A tryptophan sits on one helix of a bacterial class I SAM-dependent methyltransferase, near a run of strands. This enzyme is the target, and the binder is a 71-residue minibinder with three helices and a highly charged tail.

Target: MGDLVGIFSKRGAATADIGCGSGREVAWLNANGFPAEGFDASEGLLAEARSRYPRLSFARAELPDLRGIASGSFDNVLCETVIMHLDPTLIAPSVRRMFELVKPGGVFYLSWRVTAGYDARDAHGRLYAAFDTALVRAELAGAELLLDAEVVSASSGKVIHRIVARQRD

Starting binder: PQEILRGMTNEELAEMMRALFRLLQRNPGNPALIQAALALIFDIMEIMMSRHRRRDGDDDDRDDDDDDRRR

All structures and binding effects here are computed predictions, not measurements. Each candidate is compared with the reference, the best design so far. Substitutions are always in the binder, and three-letter residues belong to the target unless marked otherwise.

Q: In the tail, aspartate 61 has no steady partner, while aspartate 66 pairs with Arg113 and hydrogen-bonds to Tyr128. Make a call on aspartate 61 to threonine with aspartate 66 to asparagine: keep, cut or indifferent?

A: Cut; predicted binding worsens. Neither new residue holds a contact. The lost salt bridge may be responsible, though the substitutions are not tested separately.

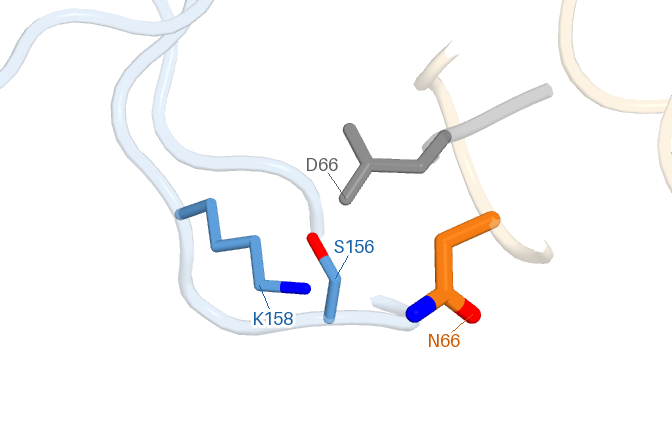
Aspartate 66 to asparagine near Ser156 and Lys158, with the old side chain gray, the new one orange and target residues blue. Only one of the repeated predictions is pictured each time, with dashes for its possible hydrogen bonds; only those that persist from model to model count as bonds in the text.

Q: In the first helix, glutamine 2 rests on Ala154 and hydrogen-bonds to its backbone. Does glutamine 2 to isoleucine weaken or strengthen binding?

A: It weakens predicted binding. The contact disappears and the binder shifts, plausibly because isoleucine's side chain cannot hydrogen-bond.

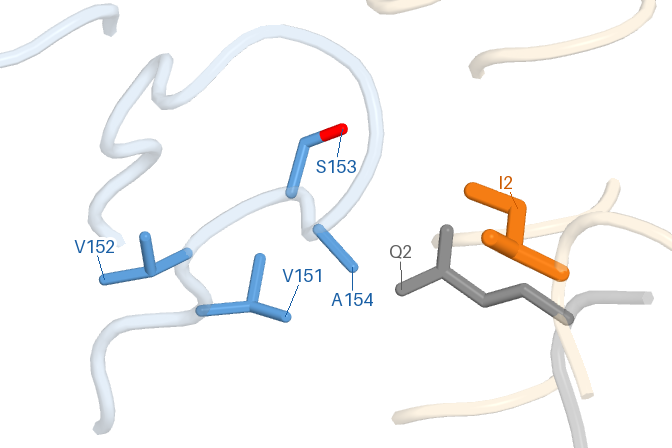
Glutamine 2 to isoleucine, beside Val151 through Ala154.

Q: The tail's aspartate 65 touches Ile160 and makes a backbone hydrogen bond to Thr81. Could you say whether aspartate 65 to lysine is favourable?

A: It is predicted to be neutral, so the reference stands. In a shifted pose, lysine pairs with Asp17 and lies against Gly19 and Cys20. These and new hydrogen bonds elsewhere may offset what is lost.

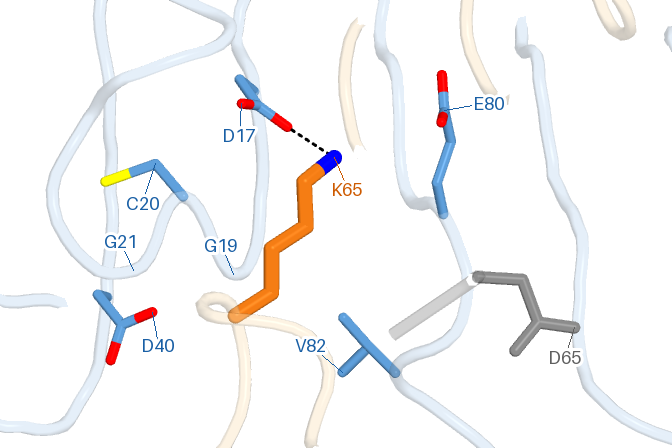
Aspartate 65 to lysine, with Asp17, Gly19 and Cys20.

Q: Leucine 24, in the second helix, packs against Val5, and isoleucine 44, in the third, against Trp28. Where does leucine 24 to alanine with isoleucine 44 to valine land relative to the reference?

A: Far below it in predicted binding. Both contacts vanish and the binder moves. The shorter side chains probably cannot reach their hydrophobic partners.

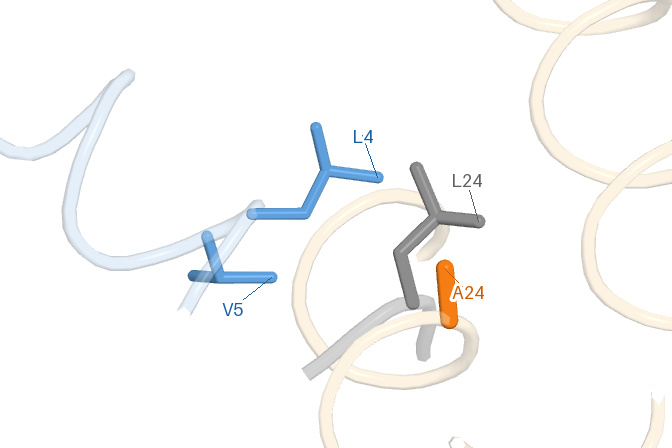
Leucine 24 to alanine, beside Leu4 and Val5.

Q: Aspartate 43, in the third helix, forms a salt bridge with Arg162, while the tail's arginine 69 grazes Gly21, Asp40 and Leu45. What do you predict for aspartate 43 to tryptophan with arginine 69 to lysine?

A: Probably much weaker engagement, with no reliable placement of the binder. Trading a charge partner for a bulky ring seems the likelier cause, since lysine preserves the charge at 69.

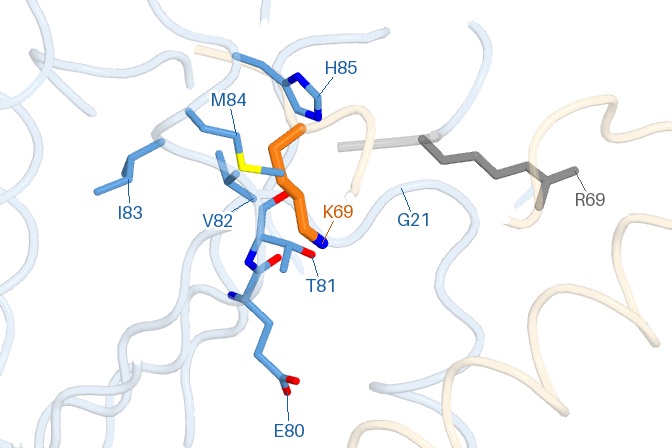
Arginine 69 to lysine, overlaid on the earlier pose near Gly21 and Glu80 through His85.

Q: Late in the third helix, aspartate 56 pairs with Arg24 and Arg52. Is binding lost with aspartate 56 to phenylalanine?

A: Yes, predicted binding declines. The ring only brushes Arg52, and the binder's Leu24 leaves Val5. New contacts at Ser153 and Ala154 apparently cannot make up for the missing salt bridges.

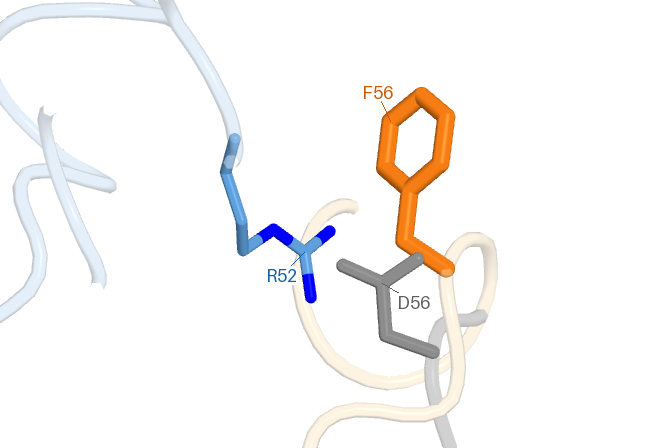
Aspartate 56 to phenylalanine, beside Arg52.

Q: Isoleucine 44 leans on Trp28. What is your call on isoleucine 44 to alanine alone: keep, cut or indifferent?

A: Cut; modelled binding worsens. Alanine misses Trp28, and in the shifted pose the binder's Met17 leaves Phe34 and its Phe42 leaves Tyr109, despite added hydrogen bonds elsewhere. Like valine, alanine seems too short here.

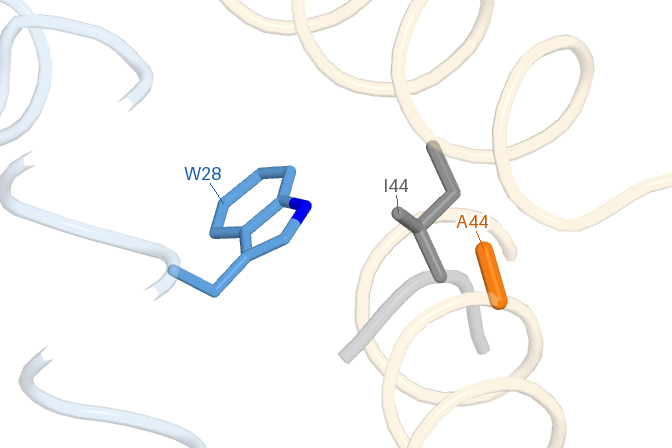
Isoleucine 44 to alanine, beside Trp28.

Q: One turn along, methionine 48 also lies on Trp28, while arginine 69 skims Gly21, Asp40 and Leu45. Does methionine 48 to glutamate with arginine 69 to glutamate weaken or strengthen binding?

A: It strengthens predicted binding, and this candidate becomes the reference. The pose shifts, with the binder's Glu48 still on Trp28 and its Glu69 grazing Leu45 and Arg126. Glutamate's methylene groups can lie against a ring, but the contacts do not explain the gain.

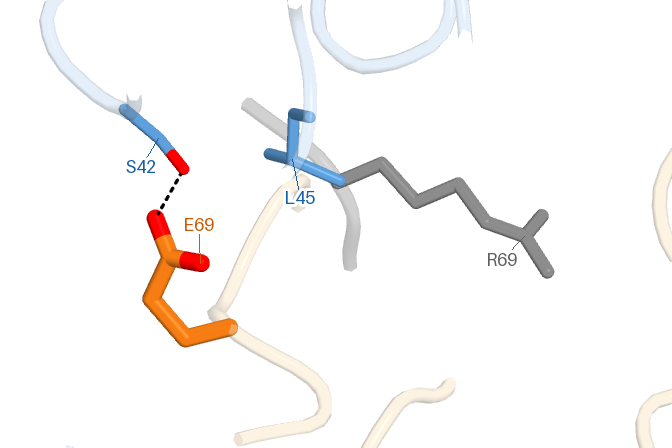
Arginine 69 to glutamate, near Ser42 and Leu45.

Q: In the current reference, glutamine 25 of the second helix touches Val5. Would you say glutamine 25 to aspartate is favourable?

A: Yes, it is predicted to be favourable and joins both glutamates in the new reference. Aspartate hydrogen-bonds to Ser9, and the binder's Asp63 gains a salt bridge with Lys158. A short carboxylate seems well placed to accept the serine's hydroxyl hydrogen.

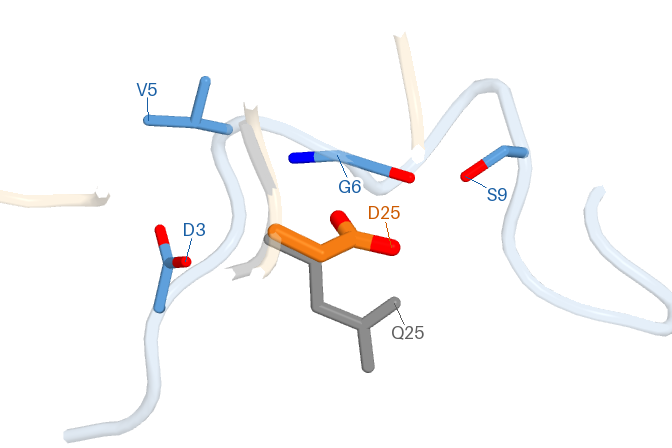
Glutamine 25 to aspartate, with Val5, Gly6 and Ser9.

Q: Glutamate 69 has only glancing contacts, including Asp40 and Arg126. Where does the reversal, glutamate 69 to arginine, land?

A: On par in predicted binding, leaving the reference unchanged. Arginine also just skims the surface, and the bridge to Lys158 lapses. This suggests that the earlier paired gain owed more to position 48.

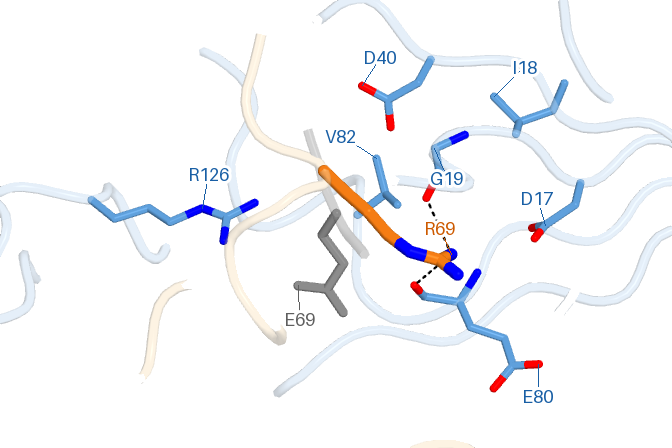
Glutamate 69 to arginine, with Gly19, Asp40 and Arg126.

Q: The tail's arginine 62 sits near the similarly charged Arg126. What follows for target engagement from arginine 62 to methionine?

A: Probably no change, so it is not adopted. Methionine finds no partner. Any relief from repulsion may be small or offset, as the binder's Glu48 nears Glu25 and the Lys158 bridge opens.

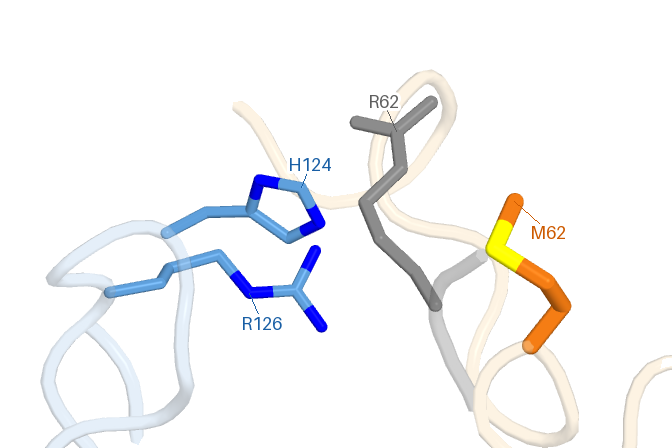
Arginine 62 to methionine, near His124 and Arg126.

Q: Histidine 52, in the third helix, packs against Arg24. Is binding lost with histidine 52 to glutamate?

A: Yes, computed binding declines. Glutamate hardly reaches Arg24, and the binder shifts, giving up contacts with Trp28, Asn32 and Leu110. Histidine's ring may provide packing that an opposite charge alone cannot replace.

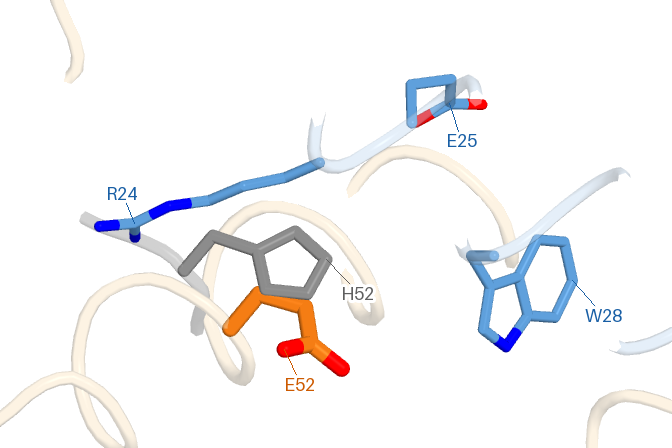
Histidine 52 to glutamate, with Arg24, Glu25 and Trp28.

Q: Alanine 14, in the second helix, nestles against Trp28 and Asn32. Keep, cut or indifferent for alanine 14 to phenylalanine?

A: Cut; predicted binding worsens. The ring adds contact with Phe34, but the pose shifts, the binder's Arg18 loses its hydrogen bond to the Asn32 backbone, and the Lys158 bridge breaks. The spot probably lacks room for such bulk.

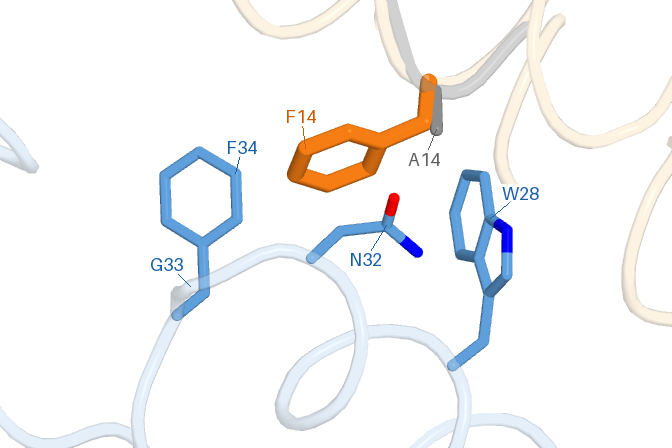
Alanine 14 to phenylalanine, with Trp28, Asn32 and Phe34.

Q: Aspartate 43 pairs with Arg162, and methionine 49, on the same helix, touches Glu80. Does aspartate 43 to threonine with methionine 49 to phenylalanine weaken or strengthen binding?

A: It greatly weakens predicted binding. Threonine manages only a hydrogen bond to Arg162, phenylalanine settles against Glu25, and the binder moves. Both candidates that remove the charge at 43 suffer badly, which hints at its importance, though each carries another substitution.

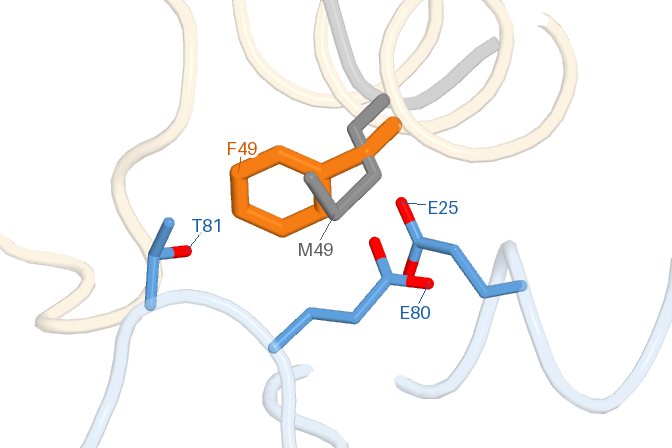
Methionine 49 to phenylalanine, with Glu25, Glu80 and Thr81.

Q: Phenylalanine 42, in the third helix, packs among Tyr109, Leu110, Ser111, Leu147, Arg162 and Val164, while the tail's arginine 70 touches Gly19. Could you say whether phenylalanine 42 to aspartate with arginine 70 to glutamine is favourable?

A: No, it is predicted to be very unfavourable, and no dependable pose emerges. Placing a charge in a largely hydrophobic pocket is the likely cause, although it is not tested alone.

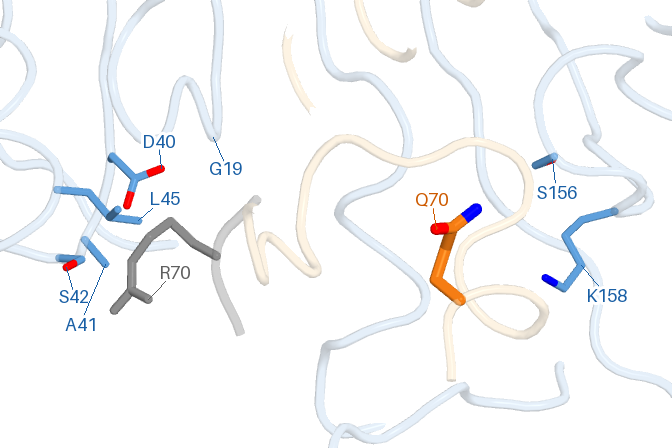
Arginine 70 to glutamine, overlaid on the earlier pose near Gly19, Asp40 and Leu45.

Q: Leucine 24 rests on Val5. Where does leucine 24 to asparagine land relative to the reference?

A: Far below it in modelled binding. Asparagine scarcely touches Leu4 and Val5, and the binder shifts. Together with the alanine candidate, this suggests a need for both reach and hydrophobic character.

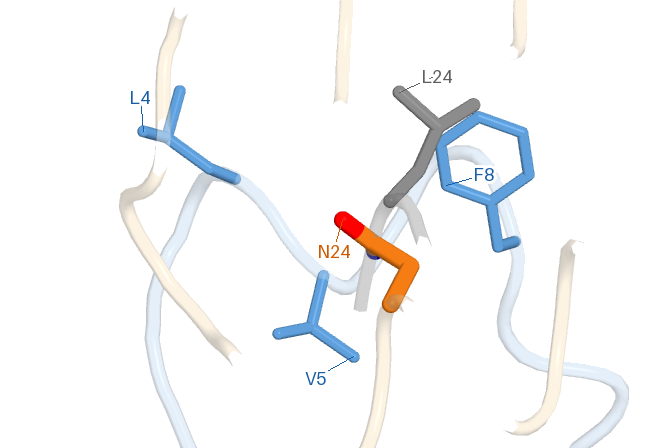
Leucine 24 to asparagine, with Leu4, Val5 and Phe8.

Q: In the third helix, methionine 45 packs on Leu78 and Glu80, and aspartate 56 pairs with Arg24. What do you expect from methionine 45 to glutamine with aspartate 56 to leucine?

A: Probably much weaker engagement; the binder's position becomes uncertain. Leucine, like phenylalanine before it, cannot form the salt bridge, and polar glutamine may suit Leu78 poorly. Either could contribute.

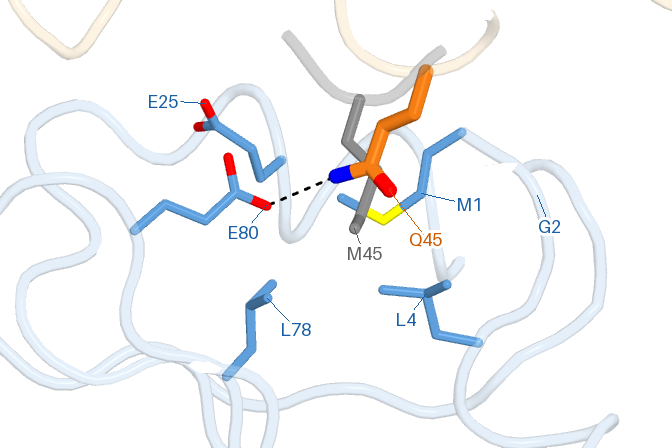
Methionine 45 to glutamine, with Leu78 and Glu80.

Q: Glutamate 69 lightly brushes Asp40, Arg126 and their surroundings. Is binding lost with glutamate 69 to lysine?

A: No, predicted binding is preserved, and the reference stays. Lysine just grazes Arg126, and the Lys158 bridge drops out. This position seems too loosely engaged for its charge to matter.

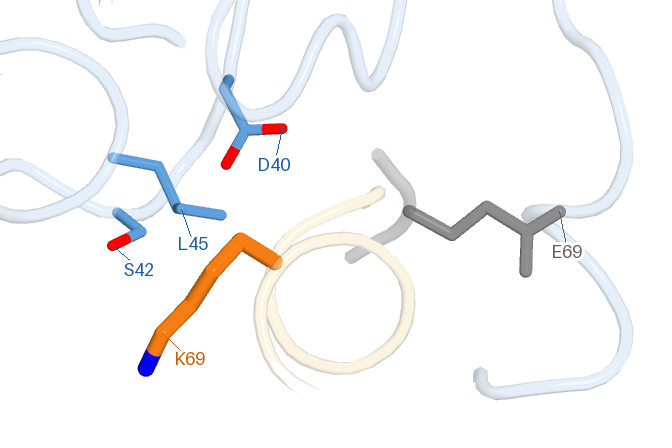
Glutamate 69 to lysine, near Asp40, Ser42 and Leu45.

Q: Arginine 62 lies near Arg126, and aspartate 63 pairs with Arg113 and Lys158. What is your call on arginine 62 to alanine with aspartate 63 to glycine?

A: Indifferent; predicted binding is flat, and neither is adopted. Alanine has no steady contact and glycine merely skims Ser156. Salt bridges from this part of the tail may be worth little, or reduced repulsion may mask their loss.

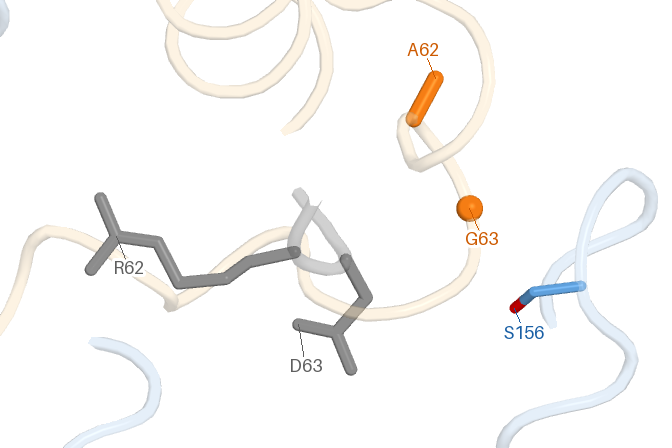
Arginine 62 to alanine and aspartate 63 to glycine, near Ser156.

The best design carries glutamine 25 to aspartate, methionine 48 to glutamate and arginine 69 to glutamate. It has a confidently modelled interface and is predicted to bind far better than the start.

Final binder: PQEILRGMTNEELAEMMRALFRLLDRNPGNPALIQAALALIFDIMEIEMSRHRRRDGDDDDRDDDDDDERR

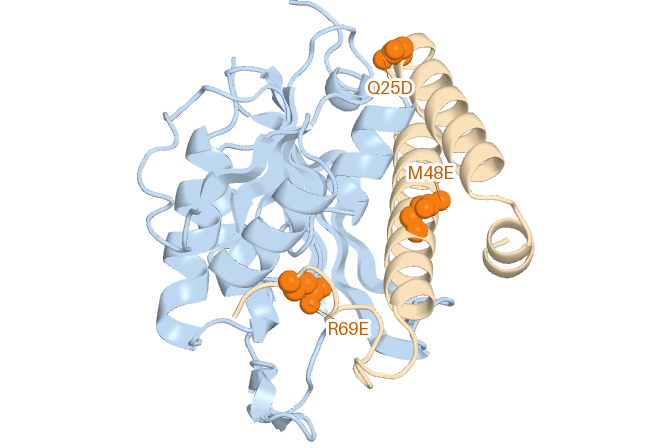
The final complex, with the target pale blue, the binder pale orange and side chains that differ from the start as orange spheres.

Against this target, the predictions favour a hydrophobic core on the binder's helices: leucine 24 against Val5, isoleucine 44 against Trp28 and, judging from paired substitutions, phenylalanine 42 on the strands and methionine 45 against Leu78. Around that core they favour glutamine 2 at the Ala154 backbone, aspartate 25 at Ser9, histidine 52 and aspartate 56 at Arg24, and probably aspartate 43 at Arg162 and glutamate 48 at Trp28.

They argue against shrinking the core side chains or making them polar, adding bulk at 14, and removing the acids at 43 and 56. Tail positions 62, 63, 65 and 69 appear tolerant, although aspartate 66 may be worth keeping.